The target is the Activator of Hsp90 ATPase homologue 1/2-like C-terminal domain-containing protein from Jeotgalibacillus.

Target sequence: MKTMTDGNKLITERTFAVSQDRLFQAFTNSAELEAWWGPEGWQTENKRFEFEPGGIWHYCMKCEDESQGDFYGMESWGIGKFKEIQSPERFTYEDMFSDQQGNVNAEMPSMHIEVEFKPTDGGTMVVTTTTFDSAETLEKMSEMGMVEGYNSQMTKLNNYLAE

Starting minibinder sequence: SDADEALRALQKARAKEMKDFLLLYFFNFLKGQGVSEKKTREYIAKGLRNLARLDAASSPDDPPTFDQYLDIMSDLMDIVKAAQ

Here is the predicted structure of the unmutated complex.
């Protein structure tokens, strides 16, 4: 996986040995997304998944791995709002923190996410561009483990695709 | 009053959301550093204590911000990096 920064944008690239359509489906089908989204040991449940411009993605990641100690049973809620969709090449959404009822926590940062699916000789490259309000926020979030978390998710996706 | 109780409950819920998010990211960071399961639990417990110490040093009129919680966790990440 390759990672780059450009001002207030984090750009990650990873190639998978599957077609563009297959990879796009893994990101955009609710049941498939639930199978691989989130850190290792966590299970994702989509409460709403309306894949259309202006549609809502309201989800919960719950730790189901007892070996993670105090995290076992912890829930993390998020809400995405889809913006642009150009199937099967790209889509964009705003990612925000929420509670179980879908109320956004405006005191936490929001992010603009662009996901691109680029054919390669042996598969498809996913390019994810995450835009923050400032380069300072990006730097702090990257140092906090955002890149490691993204890498963990991409490994889950790779394993899921090999099933 | 009822209004004051509602405000404090909202502040507490939002603080919990901020802290849970940061602890989840810190967990991912520890995994990326190759930290053992035992050490991970120890570091998470230390993170929880440090975040709670910030809460104790604040007031209802000036609750900790996301950036203040983030700085607590960033300092702990530096300690982990130095120990690896």
């Amino acid at each position: 996986m390759k990672t780059m920064t450009d001002g207030n944008k984090l750009i990650t690239e990873r190639t998978f040995a599957v077609s563009q359509d297959r990879l796009f489906q893994a990101f955009t089908n609710s049941a498939e997304l639930e199978a691989w989204w989130g850190p290792e040991g966590w299970q994702t449940e989509n409460k709403r998944f309306e894949f259309e411009p202006g549609g809502i993605w309201h989800y919960c990641m719950k730790c189901e791995d007892e070996s993670q100690g105090d995290f076992y049973g912890m829930e993390s809620w998020g809400i995405g709002k889809f913006k642009e969709i150009q199937s099967p090449e790209r889509f964009t959404y705003e990612d925000m923190f929420s509670d179980q009822q879908g109320n956004v926590n405006a005191e936490m940062p929001s992010m603009h996410i662009e996901v691109e699916f680029k054919p390669t000789d042996g598969g498809t490259m996913v390019v994810t561009t995450t835009t923050f309000d400032s380069a300072e926020t990006l730097e702090k979030m990257s140092e906090m483990g955002m890149v490691e978390g993204y890498n963990s998710q991409m490994t889950k996706l790779n394993n899921y695709l090999a099933e | 009053s009822d209004a004051d109780e509602a405000l404090r409950a909202l502040q507490k819920a939002r603080a919990k959301e901020m802290k849970d998010f940061l602890l989840l990211y810190f967990f991912n960071f520890l995994k990326g550093q190759g930290v053992s399961e035992k050490k991970t639990r120890e570091y998470i417990a230390k993170g929880l204590r440090n975040l709670a110490r910030l809460d104790a040093a604040s007031s209802p009129d000036d609750p900790p911000t996301f950036d203040q919680y983030l700085d607590i966790m960033s300092d702990l990440m530096d300690i982990v990096k130095a120990a690896q």

All structures and outcomes described here are computed predictions, and none has been checked by experiment.

## Met77 to Tyr

Changing Met77 to Tyr in the binder's third helix leaves predicted binding about the same. Methionine rests against the target's Glu143 and Met144. Tyrosine gives up Glu143 but stays on Met144 and hydrogen bonds to its backbone. Elsewhere, binder Arg14 loses its salt bridge to target Glu107, so gains and losses may cancel. The starting sequence remains the working design.

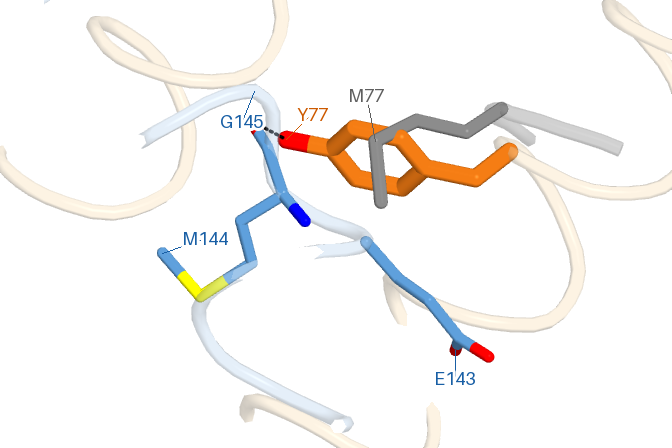
Met77 to Tyr, with the old side chain in gray, the new one in orange and target residues Glu143, Met144 and Gly145 in blue. The close-ups each come from a single predicted structure, whose polar contacts are dashed; the description keeps to bonds found in a majority of the models.

## Phe26 to Leu

In the binder's first helix, Phe26 to Leu makes little difference to predicted binding. The ring only grazes target Met144, and leucine has no lasting target contact, which suggests that this side chain contributes little. The mutation is not kept.

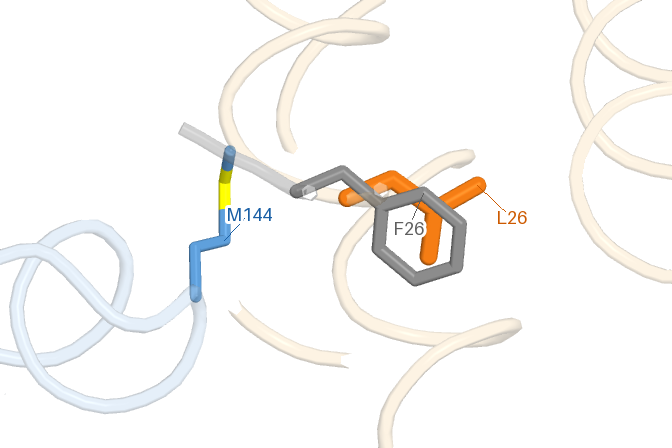
Phe26 to Leu beside target Met144.

## Phe66 to Val

Predicted binding is weaker with Phe66 to Val, in the third helix, so the working design keeps phenylalanine. Its ring lies against the target's Met108 and Pro109, a nonpolar patch on a loop. Valine may be too short to cover that patch, but the variant yields no reliable model of the complex, so its contacts are unknown.

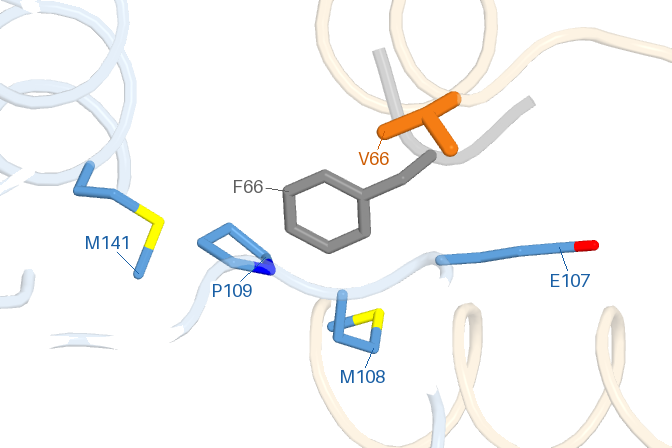
Phe66 to Val with target Glu107, Met108, Pro109 and Met141.

## Asn28 to Ser

Asn28 to Ser, in the first helix, has no clear effect on predicted binding. Asparagine sits against target Pro39 and Gly149, while the smaller serine only brushes Gly145, Glu148 and Gly149. Binder Phe29 gains contact with target Met144, perhaps making up the difference. Asparagine stays.

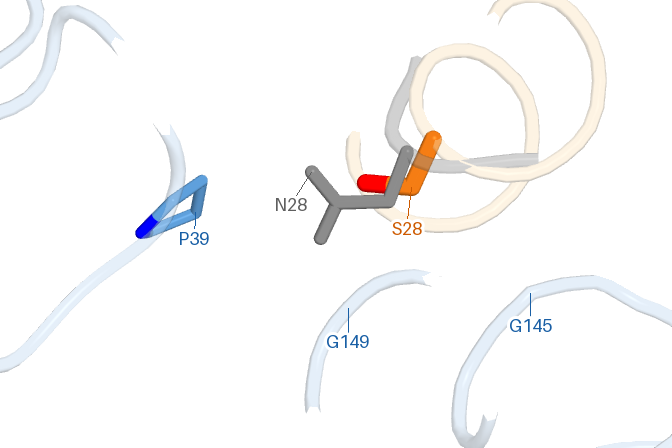
Asn28 to Ser near target Pro39, Gly145 and Gly149.

## Arg14 to His

With Arg14 to His in the first helix, predicted binding holds level. Arginine leans on target Asn105 and forms a salt bridge with Glu107. Histidine remains against Asn105 and hydrogen bonds to both residues, apparently a comparable way to engage this polar loop. The working design is unchanged.

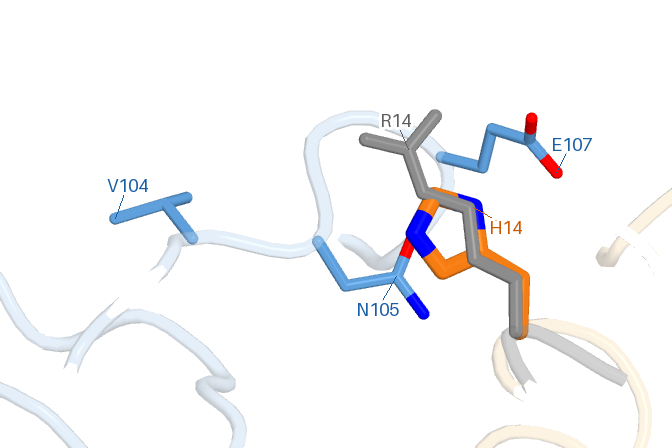
Arg14 to His alongside target Val104, Asn105 and Glu107.

## Met77 to Val

Met77 to Val makes predicted binding much stronger, and this variant becomes the working design. Valine keeps methionine's contact with target Met144 and drops the one with Glu143. Binder Leu70 now reaches target Met141, while binder Asn28 leaves target Pro39.

Tyrosine also moves off Glu143, with no benefit, so that loss alone is an unlikely explanation. A compact nonpolar side chain may let the third helix settle against the target's methionines better than a long or bulky one does.

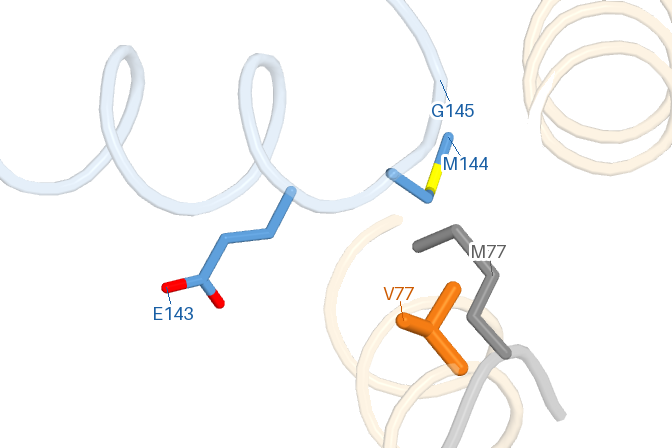
Met77 to Val with target Glu143, Met144 and Gly145.

## Glu17 to Gln

Predicted binding is stronger after Glu17 to Gln in the first helix, and the mutation joins Val77 in the working design. Glutamate hydrogen bonds to target Asn105, but in the starting model it also lies near the negatively charged target Asp99. Glutamine preserves the Asn105 bond, adds one to the backbone of target Ser98 and touches Met108. The gain plausibly comes from removing charge repulsion and supplying an amide, which can donate hydrogen bonds as well as accept them.

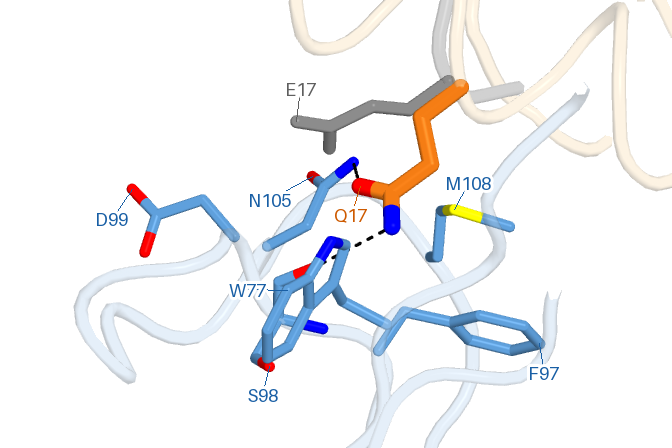
Glu17 to Gln among target residues including Ser98, Asp99, Asn105 and Met108.

## Phe27 to Arg

The first-helix mutation Phe27 to Arg leaves predicted binding essentially where it was and is set aside. Both side chains lie against the target's Gln68 and Phe71. Arginine's long stem and flat tip may cover this loop much as the ring does.

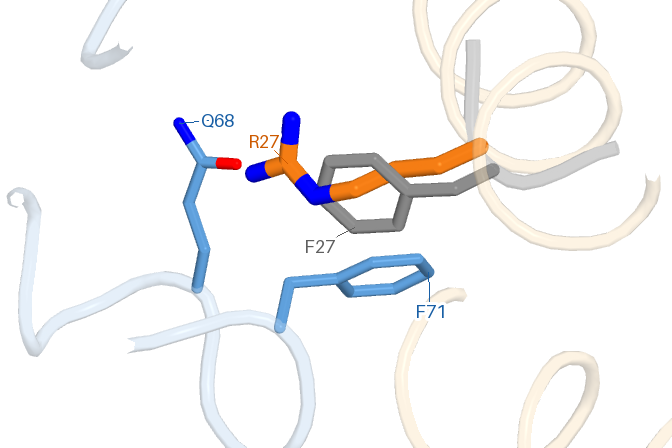
Phe27 to Arg next to target Gln68 and Phe71.

## Phe21 to Glu

Phe21 to Glu, in the first helix, gives stronger predicted binding and is carried forward with Gln17 and Val77. Phenylalanine contacts the target's Phe97, Met108 and Met141. Glutamate loses Met141, keeps the others and hydrogen bonds to target Ser76. Nearby, binder Leu24 picks up target Met74, binder Tyr25 meets target Phe97, and binder Arg14 gains a backbone hydrogen bond with target Asn105.

Putting a charge among nonpolar residues is usually costly. Here, glutamate's carbon stem may preserve enough packing while its tip finds a hydroxyl partner, and the neighbors' new contacts could help too.

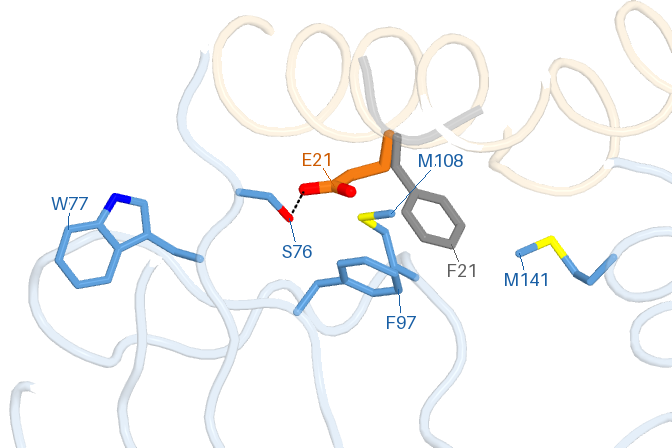
Phe21 to Glu with target Ser76, Trp77, Phe97, Met108 and Met141.

## Ile44 to Asn

In the binder's second helix, Ile44 to Asn produces no real shift in predicted binding. Isoleucine presses against target Phe71, which asparagine scarcely reaches. Binder Leu23 and Phe27 also contact that ring, possibly making this support dispensable. Isoleucine is retained.

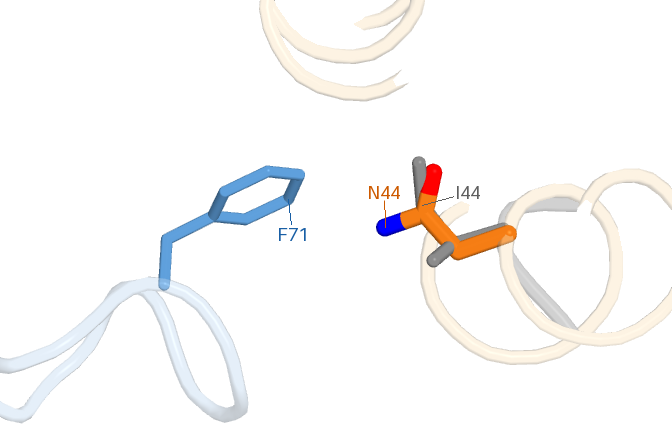
Ile44 to Asn beside target Phe71.

## Phe27 to Arg alongside Glu21

Phe27 to Arg, now in a design containing Glu21, again leaves predicted binding about the same. Arginine maintains the ring's contacts with target Gln68 and Phe71. Binder Glu21 gains packing against target Ser76, while binder Leu24 loses touch with target Met74. The working design keeps Phe27.

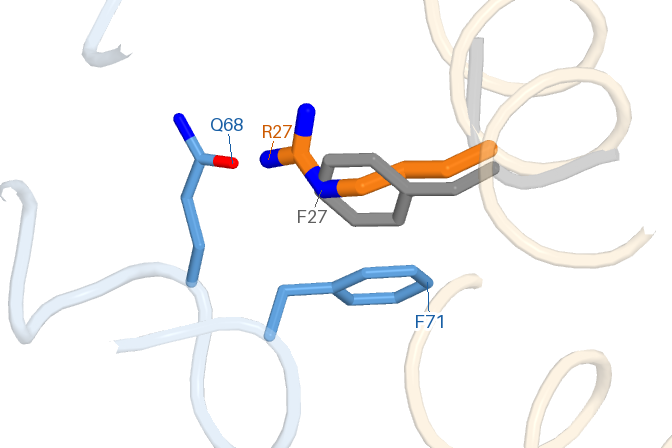
Phe27 to Arg, shown with target Gln68 and Phe71.

## Arg14 to Leu

Predicted binding hardly moves with Arg14 to Leu. Leucine loses arginine's salt bridge to target Glu107 and its hydrogen bond to the Val104 backbone, but keeps the packing and backbone hydrogen bond with Asn105. A hydrogen bond also appears between the backbones of binder Phe26 and target Met144. As with histidine, the salt bridge seems optional, though arginine stays in place.

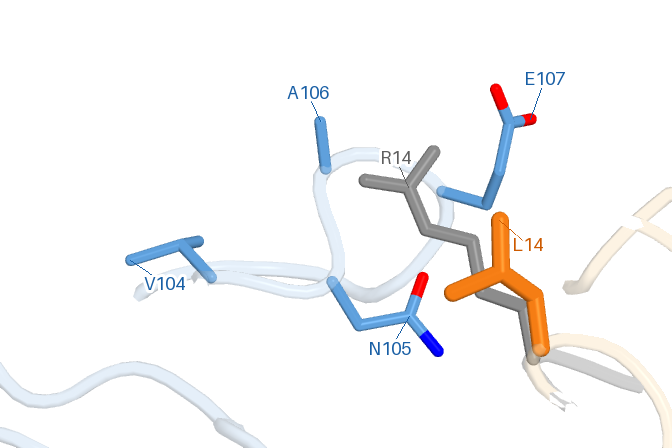
Arg14 to Leu near target Val104, Asn105, Ala106 and Glu107.

## Gln33 to His

Gln33 to His, toward the end of the first helix, brings no appreciable change in predicted binding. Glutamine only skims target Glu148, whereas histidine rests against it and forms a hydrogen bond. The contacts do not explain why this closer engagement earns nothing, and the mutation is left out.

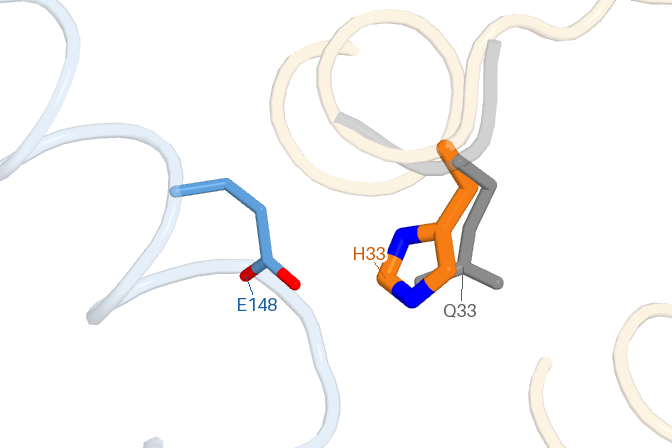
Gln33 to His next to target Glu148.

## Asp67 to Asn

On the third helix, Asp67 to Asn gives similar predicted binding and is not adopted. Either side chain makes only glancing contact with target Thr137, so the charge probably matters little at this edge of the interface.

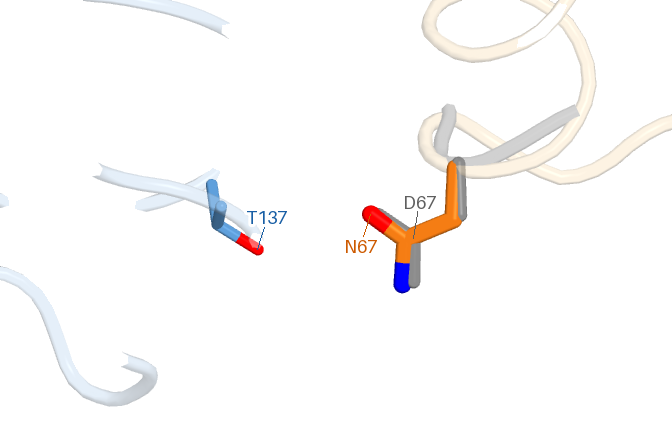
Asp67 to Asn beside target Thr137.

## Phe27 to Tyr

With Phe27 to Tyr, predicted binding is neither clearly stronger nor weaker. Tyrosine covers target Gln68 and Phe71 as phenylalanine does, and its hydroxyl adds no hydrogen bond to the target. Phenylalanine remains.

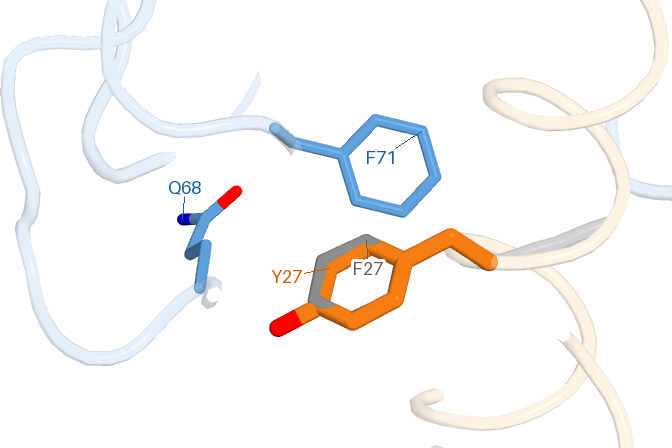
Phe27 to Tyr with target Gln68 and Phe71.

## The resulting design

The best design overall combines Met77 to Val, Glu17 to Gln and Phe21 to Glu. Its predicted binding is much stronger than that of the starting sequence, and its interface is modelled with confidence.

Final sequence: SDADEALRALQKARAKQMKDELLLYFFNFLKGQGVSEKKTREYIAKGLRNLARLDAASSPDDPPTFDQYLDIMSDLVDIVKAAQ

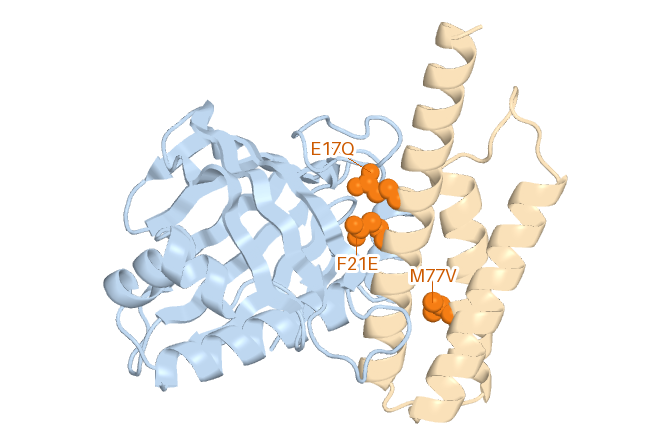
The whole final complex, with the target in pale blue, the binder in pale orange and the side chains that differ from the start as orange spheres.

## What this target wants from a binder

The predictions favor nonpolar cover for the target's methionine-rich surface, supplied by the binder's first and third helices. Binder Met18 and Phe66 sit on target Met108, while binder Leu22, Tyr25, Phe29, Leu70, Met73 and Val77 gather around target Met144. Most of these positions were not varied, so their roles are inferred from contacts, as is that of the salt bridge from binder Asp71 to target Lys140. The preferred size depends on the site: binder position 66 favors a large aromatic ring over valine, whereas position 77 favors compact valine over methionine or tyrosine.

Beside that surface, the predictions favor well-placed polar groups: a neutral amide at binder position 17 for target Ser98 and Asn105, and glutamate at position 21 for target Ser76. Binder positions 14 and 27 accept varied side chains that maintain their packing, and the mutations at 26, 28, 33, 44 and 67 make little difference.

For stronger predicted binding, avoid shrinking binder Phe66, placing a long or bulky side chain at position 77, or leaving a negative charge at position 17 near the target's Asp99.